# A nanobody against the strand edge of HPr

An isoleucine near the N terminus of HPr, a phosphotransferase system protein from Bacillaceae, lay between the CDR2 and CDR3 loops of the starting nanobody. All structures and binding outcomes described here were computed predictions rather than laboratory measurements.

Target: MNGIISSSVVVRNRFSFRKMLEIHQAVKKYNGTLYLSSQQKVVDASSLTKLVSFLLTVEQQTSLKIILEGNDTETHLEQFRRMLANETSIVNRNLIESSDSFQM

Starting nanobody: EVQLQASGGGLVQAGGSLRLSCAASGRTSSIDAMAWFRQAPGKEREFVTAIFWNPGLTSYTDSVKGRFTISRDNAKNTVYLEMNSLKPEDTAVYYCATSNGRGYYNPGRAGNYDYWGQGTQVTVSS

The two are predicted to dock like this:
Amino acid sequence: MNGIISSSVVVRNRFSFRKMLEIHQAVKKYNGTLYLSSQQKVVDASSLTKLVSFLLTVEQQTSLKIILEGNDTETHLEQFRRMLANETSIVNRNLIESSDSFQM
Amino acid sequence: EVQLQASGGGLVQAGGSLRLSCAASGRTSSIDAMAWFRQAPGKEREFVTAIFWNPGLTSYTDSVKGRFTISRDNAKNTVYLEMNSLKPEDTAVYYCATSNGRGYYNPGRAGNYDYWGQGTQVTVSS
């Protein structure tokens, strides 16, 4: 069953072109779709040209949202988060979760 | 804080249609997504549908795909649920909820929502 999830990170460092290629290549291997969103702009990362154009405009200290749609979304989210670890910081929820269980 | 007002419920015959509204007020600039959940008597609250504010992606539980449509009116901070081809099993109290999108967000998990409306009753007779 396909699902949709998202996670926010804060951009701390610029993305190199090599990192942008790494993201794109990982997206091509994923049986699903990865979107990146920042400041009301969104890109489908399957397009290298659009991904590069989008990431060049993302400012440091701003929020970047990773949105996944597809199979095994939580596993792939962790893989993409690790891929971006040098460029971003994870944003965690600080509120106590309901009885539904811990998330992330 | 955000306040949510759900409305538009009622009694309808099977095969009929209803349109629900959920209006948000208060500190609405923090809203990143809105969703509808429903709870039938004696059952757990379940996810129905959600819409992300940006990029406008929608998610639906399988049992409502093709019959229900979520949409939003950005100017009014309002989401709508158009329900068509209603079945008796759709009978429930429908709740709207908002998420601020900080951190991890799974639209199907009730614990990922920050504010909830009081709900509106939908009853589908056979």
């Amino acid at each position: 069953m396909n699902g949709i999830i998202s996670s926010s990170v804060v951009v701390r460092n610029r993305f190199s072109f090599r990192k942008m290629l790494e993201i794109h290549q990982a997206v091509k291997k994923y049986n699903g779709t990865l979107y990146l969103s920042s400041q009301q702009k969104v890109v489908d990362a399957s397009s290298l040209t659009k991904l590069v154009s989008f990431l060049l405009t993302v400012e440091q200290q701003t929020s970047l949202k990773i949105i996944l749609e597809g199979n095994d979304t939580e596993t792939h989210l962790e893989q993409f988060r690790r891929m971006l670890a040098n460029e971003t910081s994870i944003v965690n929820r600080n509120l106590i979760e309901s009885s539904d269980s811990f998330q992330m | 804080e955000v306040q949510l007002q759900a409305s538009g419920g009622g009694l309808v015959q099977a095969g009929g249609s209803l349109r629900l509204s959920c209006a948000a007020s208060g500190r609405t600039s923090s809203i990143d997504a809105m969703a509808w959940f429903r709870q039938a008597p004696g059952k757990e609250r379940e996810f129905v549908t959600a819409i992300f504010w940006n990029p406008g992606l929608t998610s639906y539980t399988d049992s409502v795909k093709g019959r229900f449509t979520i949409s939003r009116d950005n100017a009014k901070n309002t989401v709508y649920l158009e329900m068509n081809s209603l079945k008796p099993e759709d009978t429930a109290v429908y709740y709207c909820a908002t998420s601020n999108g900080r951190g991890y967000y799974n639209p199907g998990r009730a614990g990922n929502y920050d504010y909830w409306g009081q709900g509106t009753q939908v009853t589908v007779s056979s």

Numbering runs sequentially along each chain, without an antibody scheme. Target residues are marked HPr, and all others are the nanobody's. Each round modified the reference, the best design up to that point.

## CDR3 along the first strand

Round 1 swapped Gly103 to Asp, Tyr105 to Ile and Asn106 to Val. The first two had paired through their backbones with HPr Ser8 and Ser6, while Asn106 rested on HPr Ile5. The variant was far less likely to bind, by the model. Those contacts survived and Asp103 reached HPr Val91, but the salt bridge from Asp114 to HPr Arg93 disappeared. No single swap could be blamed.

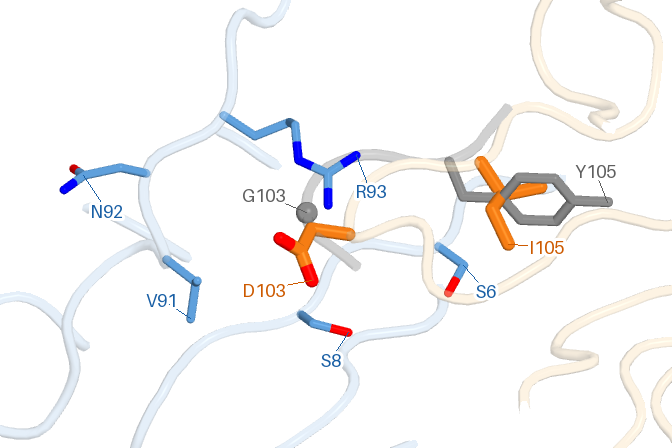
Gly103 to Asp and Tyr105 to Ile near HPr Ser6, Ser8 and Val91, with old side chains gray, new ones orange and target residues blue. Dashes in these pictures mark polar contacts in a single prediction; the text goes by what most predictions agree on, which may be fewer bonds.

Round 2 changed the same strand-pairing residues, Gly103 to Phe and Tyr105 to Trp, along with Ser99 to Asp, where the serine had grazed HPr Arg93. This was predicted to diminish binding. The rings reached HPr Val91 and Ile4, but the nanobody shifted, and Phe52 and Asn106 left HPr Ile4 and Ile5. The added bulk may have displaced existing packing.

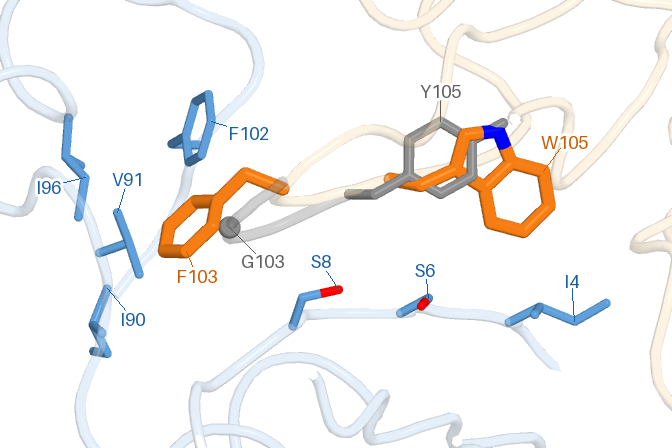
Gly103 to Phe and Tyr105 to Trp near HPr Ile4, Ser6, Ser8 and Val91.

## The flanking loops and the middle of CDR3

Round 3 combined Asp32 to Ser, Asn54 to Gly and Tyr105 to Trp. Asp32 had formed a salt bridge with HPr Lys65, Asn54 a hydrogen bond to the HPr Gln40 backbone, and Tyr105 part of the strand pairing. Predicted binding fell sharply, and no reliable pose emerged. Removing both flanking polar contacts may have left the nanobody poorly anchored.

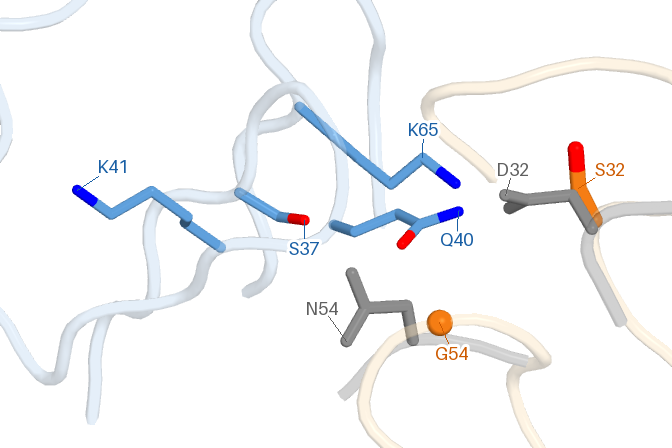
Asn54 to Gly and Asp32 to Ser, overlaid on the earlier pose near HPr Gln40 and Lys65.

In round 4, Asn54 to Val, at the HPr Gln40 contact, accompanied Tyr104 to Val. The tyrosine had lain against HPr Ile5 and Leu77 and hydrogen-bonded to HPr Glu74. By the model, binding became much less likely. The nanobody could not be placed with confidence, perhaps because valine is too short to reach the helix and has no polar tip.

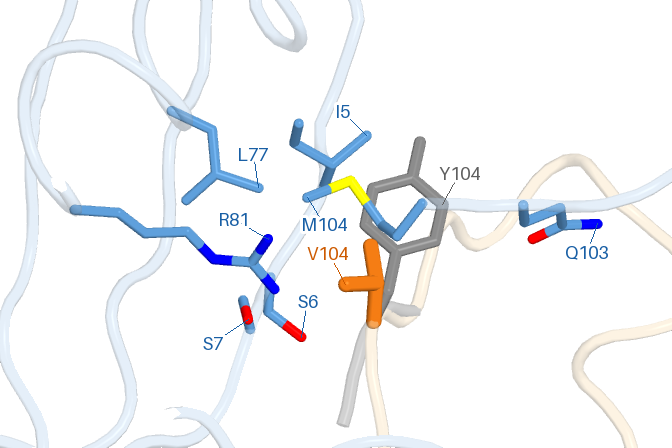
Tyr104 to Val, overlaid on the earlier pose near HPr Ile5, Leu77 and Arg81.

Round 5 tried Arg102 to Lys, Gly103 to Arg and Tyr105 to Gln, at positions that had made backbone hydrogen bonds with HPr Arg93, Ser8 and Ser6, respectively. The swaps were predicted to diminish binding greatly. Tyr104 now paired with HPr Ser6 and Asn106 with HPr Ile4, suggesting that the loop had slipped out of register. Tyr104 also lost HPr Ile5 and Glu74.

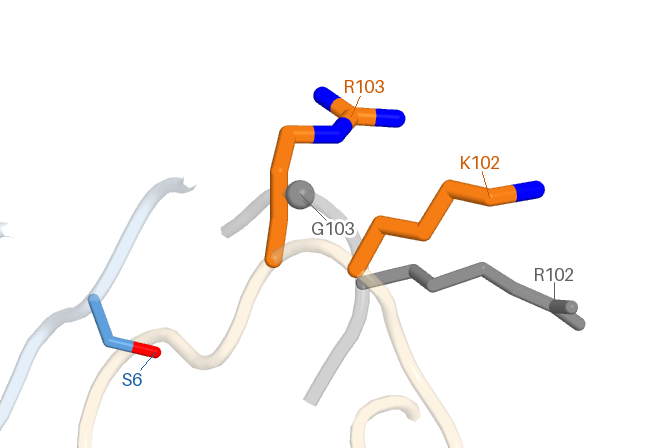
Gly103 to Arg and Arg102 to Lys near HPr Ser6, with the old nanobody overlaid on the new pose.

Round 6 swapped Asn100 to Asp, Tyr104 to Met and Tyr105 to Asp. Asn100 had only brushed HPr Arg93, whereas the tyrosines supplied the helix contact and the pairing with HPr Ser6. This design was far less likely to bind, by the model, and had no dependable pose. Methionine cannot replace the hydroxyl's hydrogen bond, and aspartate generally suits strands poorly, so either may have contributed.

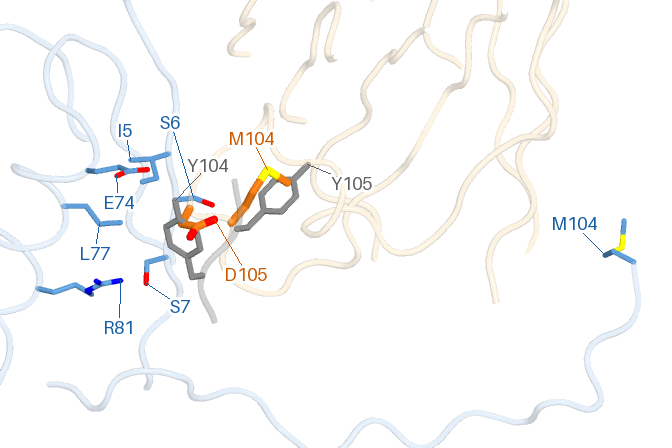
Tyr104 to Met and Tyr105 to Asp near HPr Ile5, Ser6, Glu74 and Leu77.

Round 7 made the swaps Asn54 to Asp, Asn106 to Leu and Ala110 to Val. The asparagines had touched HPr Gln40 and Ile5, and Ala110 had no regular partner. A steep drop in binding was predicted. Leu106 still met HPr Ile5, but Asp54 lost the hydrogen bond, plausibly because a carboxylate cannot donate one to a backbone carbonyl.

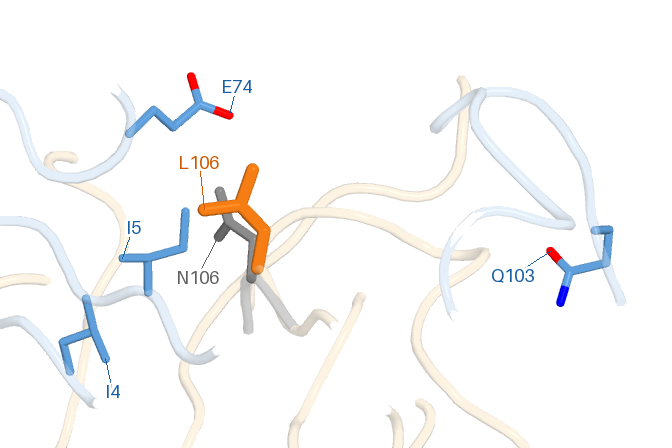
Asn106 to Leu near HPr Ile4, Ile5 and Glu74.

Round 8 brought Asp32 to Glu at the HPr Lys65 bridge, Gly103 to Tyr opposite HPr Ser8, and Asn112 to Leu at a glancing contact with HPr Arg93. Predicted binding was about unchanged, and the starting design remained the reference. Glu32 kept the bridge and Tyr103 reached HPr Phe102, but the pose moved and Phe52 and Asn54 lost their contacts. Gains and losses may have cancelled.

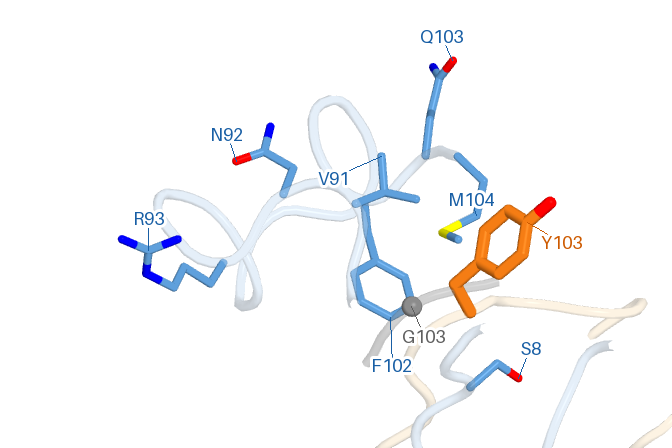
Gly103 to Tyr near HPr Ser8, Val91 and Phe102.

## The N-terminal patch and the rim

Round 9 introduced Tyr105 to Ile, Pro107 to Tyr and Gly108 to Asn. Tyr105 had paired with HPr Ser6, Pro107 had rested on HPr Ile4, and Gly108 had made no lasting contact. The swaps were predicted to boost binding, and all were carried forward.

Ile105 kept the pairing. Tyr107 bonded backbone to backbone with HPr Ile4, lay along HPr Ile4 to Ser6 and hydrogen-bonded to the serine. Asn108 met HPr Met1 and the HPr Ile4 backbone, while Phe47 and Ser59 also engaged this end of the target. Replacing proline, which lacks a backbone NH, probably helped extend the strand pairing.

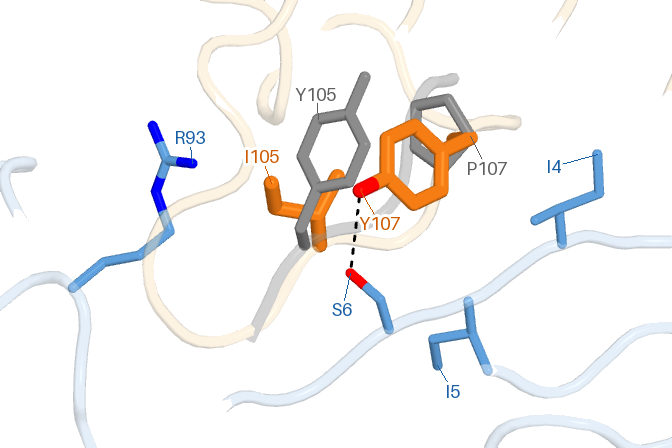
Pro107 to Tyr and Tyr105 to Ile near HPr Ile4, Ile5 and Ser6.

Round 10 swapped Asn54 to Arg, Ser99 to Thr and Gly103 to Asp. Asn54 by then only skimmed HPr Gln40, Val42 and Ile67, Ser99 had no steady partner, and Gly103 paired with HPr Ser8. The variant was more likely to bind, by the model, and became the reference. Asp103 added packing against HPr Ser8 and Val91, which may have outweighed losses such as the bond from Tyr104 to HPr Glu74. Arg54 stayed peripheral and Thr99 made no lasting contact. The gain suggested that Asp103, like Ile105, had not been enough by itself to explain round 1.

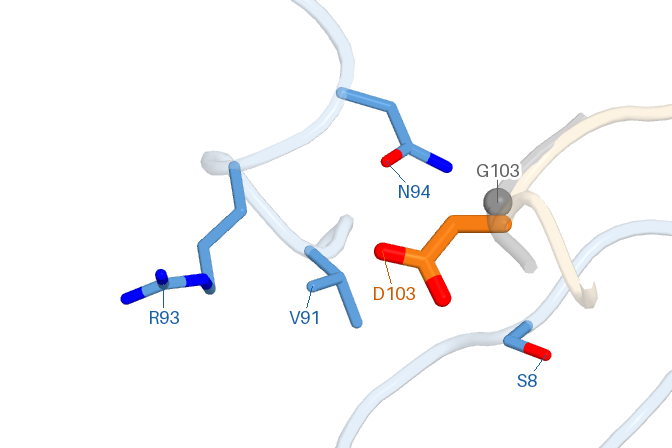
Gly103 to Asp near HPr Ser8, Val91 and Arg93.

Round 11 paired Asp32 to Glu, at the HPr Lys65 bridge, with Gly56 to Arg, at a position without steady contact. Binding again became more likely, by the model, and both swaps were kept. Glu32 retained the bridge and Arg56 found no partner, so the contacts did not explain the gain.

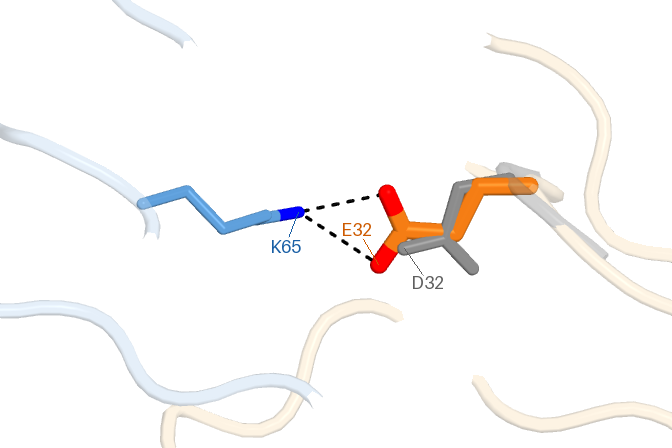
Asp32 to Glu near HPr Lys65.

## The sheet face and the strand edge

Round 12 tested Leu57 to Phe, Thr58 to Leu and Asn106 to Lys. Leu57 had covered HPr Ile4, Tyr35 and Glu69, with Thr58 at the margin. Asn106 had touched HPr Ile5 and by then hydrogen-bonded to HPr Glu74. The combination was predicted to diminish binding severely. Lys106 formed a salt bridge with HPr Glu74, but Phe57 traded HPr Glu69 for Ile67. Phe47 left HPr Met1, and Arg54 lost a bond it had acquired to the HPr Gln40 backbone. The larger residues may have unsettled CDR2.

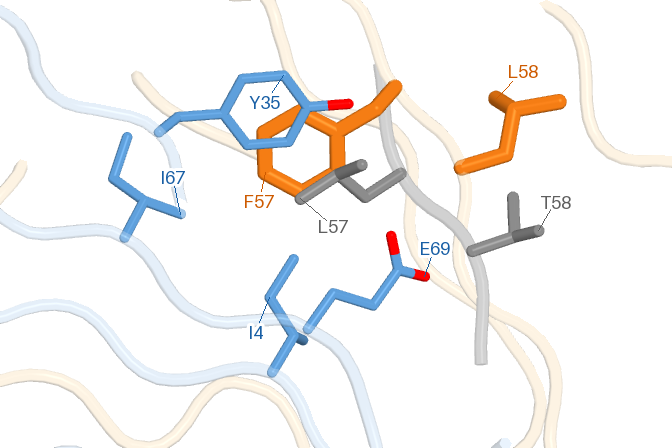
Leu57 to Phe and Thr58 to Leu near HPr Ile4, Tyr35, Ile67 and Glu69.

Round 13 changed Glu32 to Leu at the HPr Lys65 bridge, Ile105 to Val opposite HPr Ser6, and Tyr115 to Glu outside the interface. By the model, this variant was much less likely to bind. Val105 preserved the pairing and Glu115 stayed clear, but Leu32 hardly reached the lysine. The missing salt bridge was the most evident candidate cause.

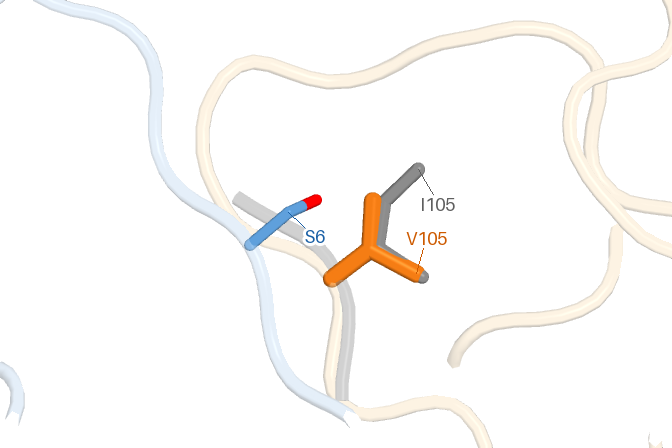
Ile105 to Val near HPr Ser6.

Round 14 combined Glu32 to Ile, Tyr107 to Arg and Tyr115 to Phe. Glu32 had bridged to HPr Lys65, Tyr107 had lined HPr Ile4 to Ser6, and Tyr115 had no steady partner. A large loss of binding was predicted, with no trustworthy pose. Removing the acid again, and putting a charge beside the isoleucines, could both have contributed.

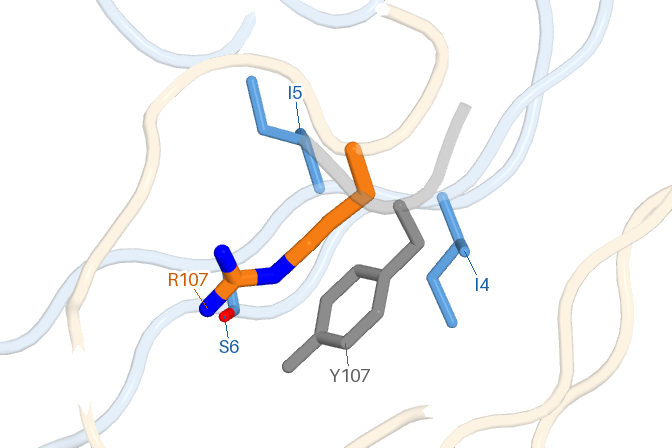
Tyr107 to Arg near HPr Ile4, Ile5 and Ser6.

Round 15 swapped Asp103 to Asn and Tyr104 to Arg. The aspartate had touched HPr Ser8 and Val91, and the tyrosine HPr Ile5, Leu77 and Arg81. Binding was about equally likely, by the model, and the reference stood. Asn103 kept only the backbone pairing. Arg104 still reached HPr Leu77 and formed salt bridges with HPr Glu74 and Glu78, perhaps offset by lost packing and repulsion from HPr Arg81.

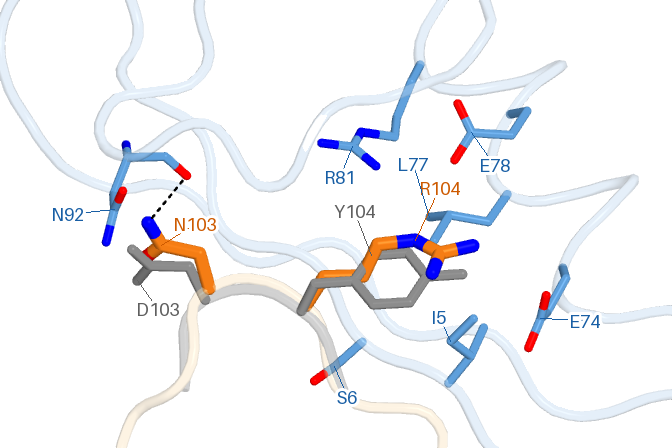
Tyr104 to Arg and Asp103 to Asn near HPr Glu74, Leu77, Glu78 and Arg81.

Round 16 tried Ile105 to Leu and Tyr107 to Met, where the old residues had paired with HPr Ser6 and Ile4. These swaps were predicted to diminish binding greatly. Leu105 stayed paired, but Met107 merely rested on HPr Ile4. The pose shifted, detaching Phe47 and Ser59 from HPr Met1 and Asn2. The end of the paired strand had probably frayed.

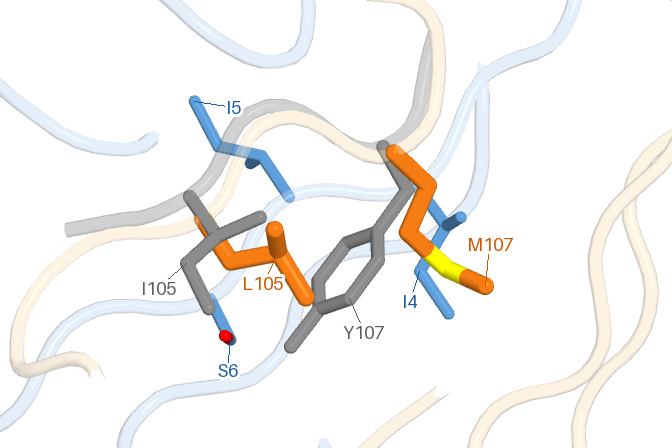
Tyr107 to Met and Ile105 to Leu near HPr Ile4, Ile5 and Ser6.

Round 17 swapped Phe52 to Leu, Arg54 to Asn and Tyr107 to Leu, at contacts with HPr Ile67, Gln40 and the first strand, respectively. Predicted binding barely moved, and the swaps were not kept. Leu52 held HPr Ile67, while Asn54 lost the hydrogen bond. Leu107 touched only HPr Ile4 but retained the backbone pairing, which suggested that this bond mattered more than the ring.

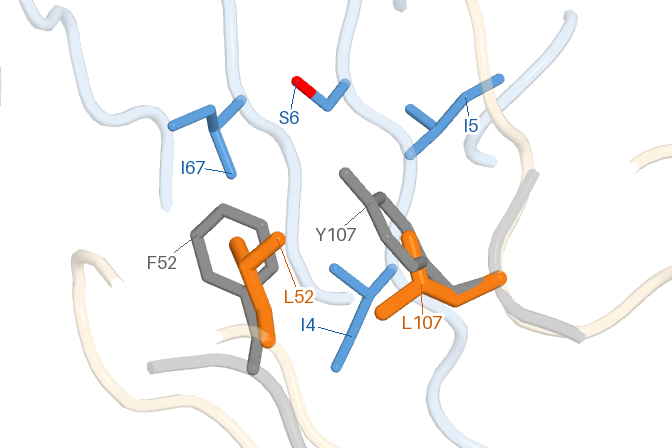
Tyr107 to Leu and Phe52 to Leu near HPr Ile4, Ser6 and Ile67.

## The whole interface

The best design came from rounds 9, 10 and 11 combined. It had a confidently modelled interface and was far more likely to bind than the start, by the model.

Final nanobody: EVQLQASGGGLVQAGGSLRLSCAASGRTSSIEAMAWFRQAPGKEREFVTAIFWRPRLTSYTDSVKGRFTISRDNAKNTVYLEMNSLKPEDTAVYYCATTNGRDYINYNRAGNYDYWGQGTQVTVSS

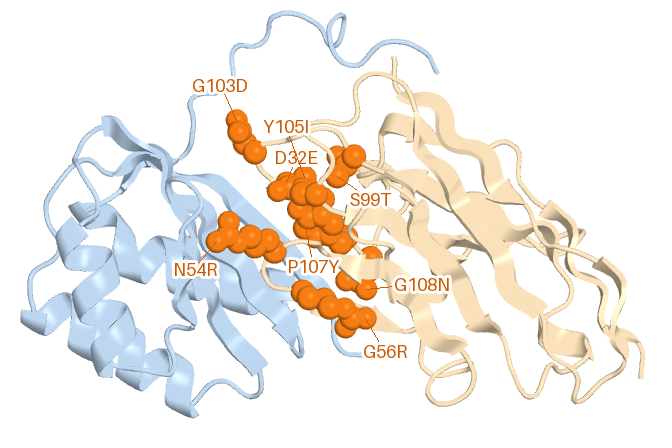
The final complex, with HPr pale blue, the nanobody pale orange and side chains that differ from the start as orange spheres.

The predictions favored a CDR3 whose backbone at positions 103, 105 and 107 paired with HPr Ser8, Ser6 and Ile4. Suitable side chains were Asp at 103, strand-favoring Ile at 105, and Tyr or Leu at 107. Position 104 suited a long residue with a polar tip, Tyr or Arg, reaching HPr Leu77. Asn106 and Arg109 met HPr Glu74, and Asn108 reached the N terminus. Around this core, the model favored an acid at 32 facing HPr Lys65 and hydrophobic residues at 52 and 57 on the sheet.

The features to avoid, as far as combined swaps could show, were an uncharged residue at 32, Val or Met at 104, replacements for Asn106, added bulk at 57 and 58, and anything that shifted or shortened the strand pairing.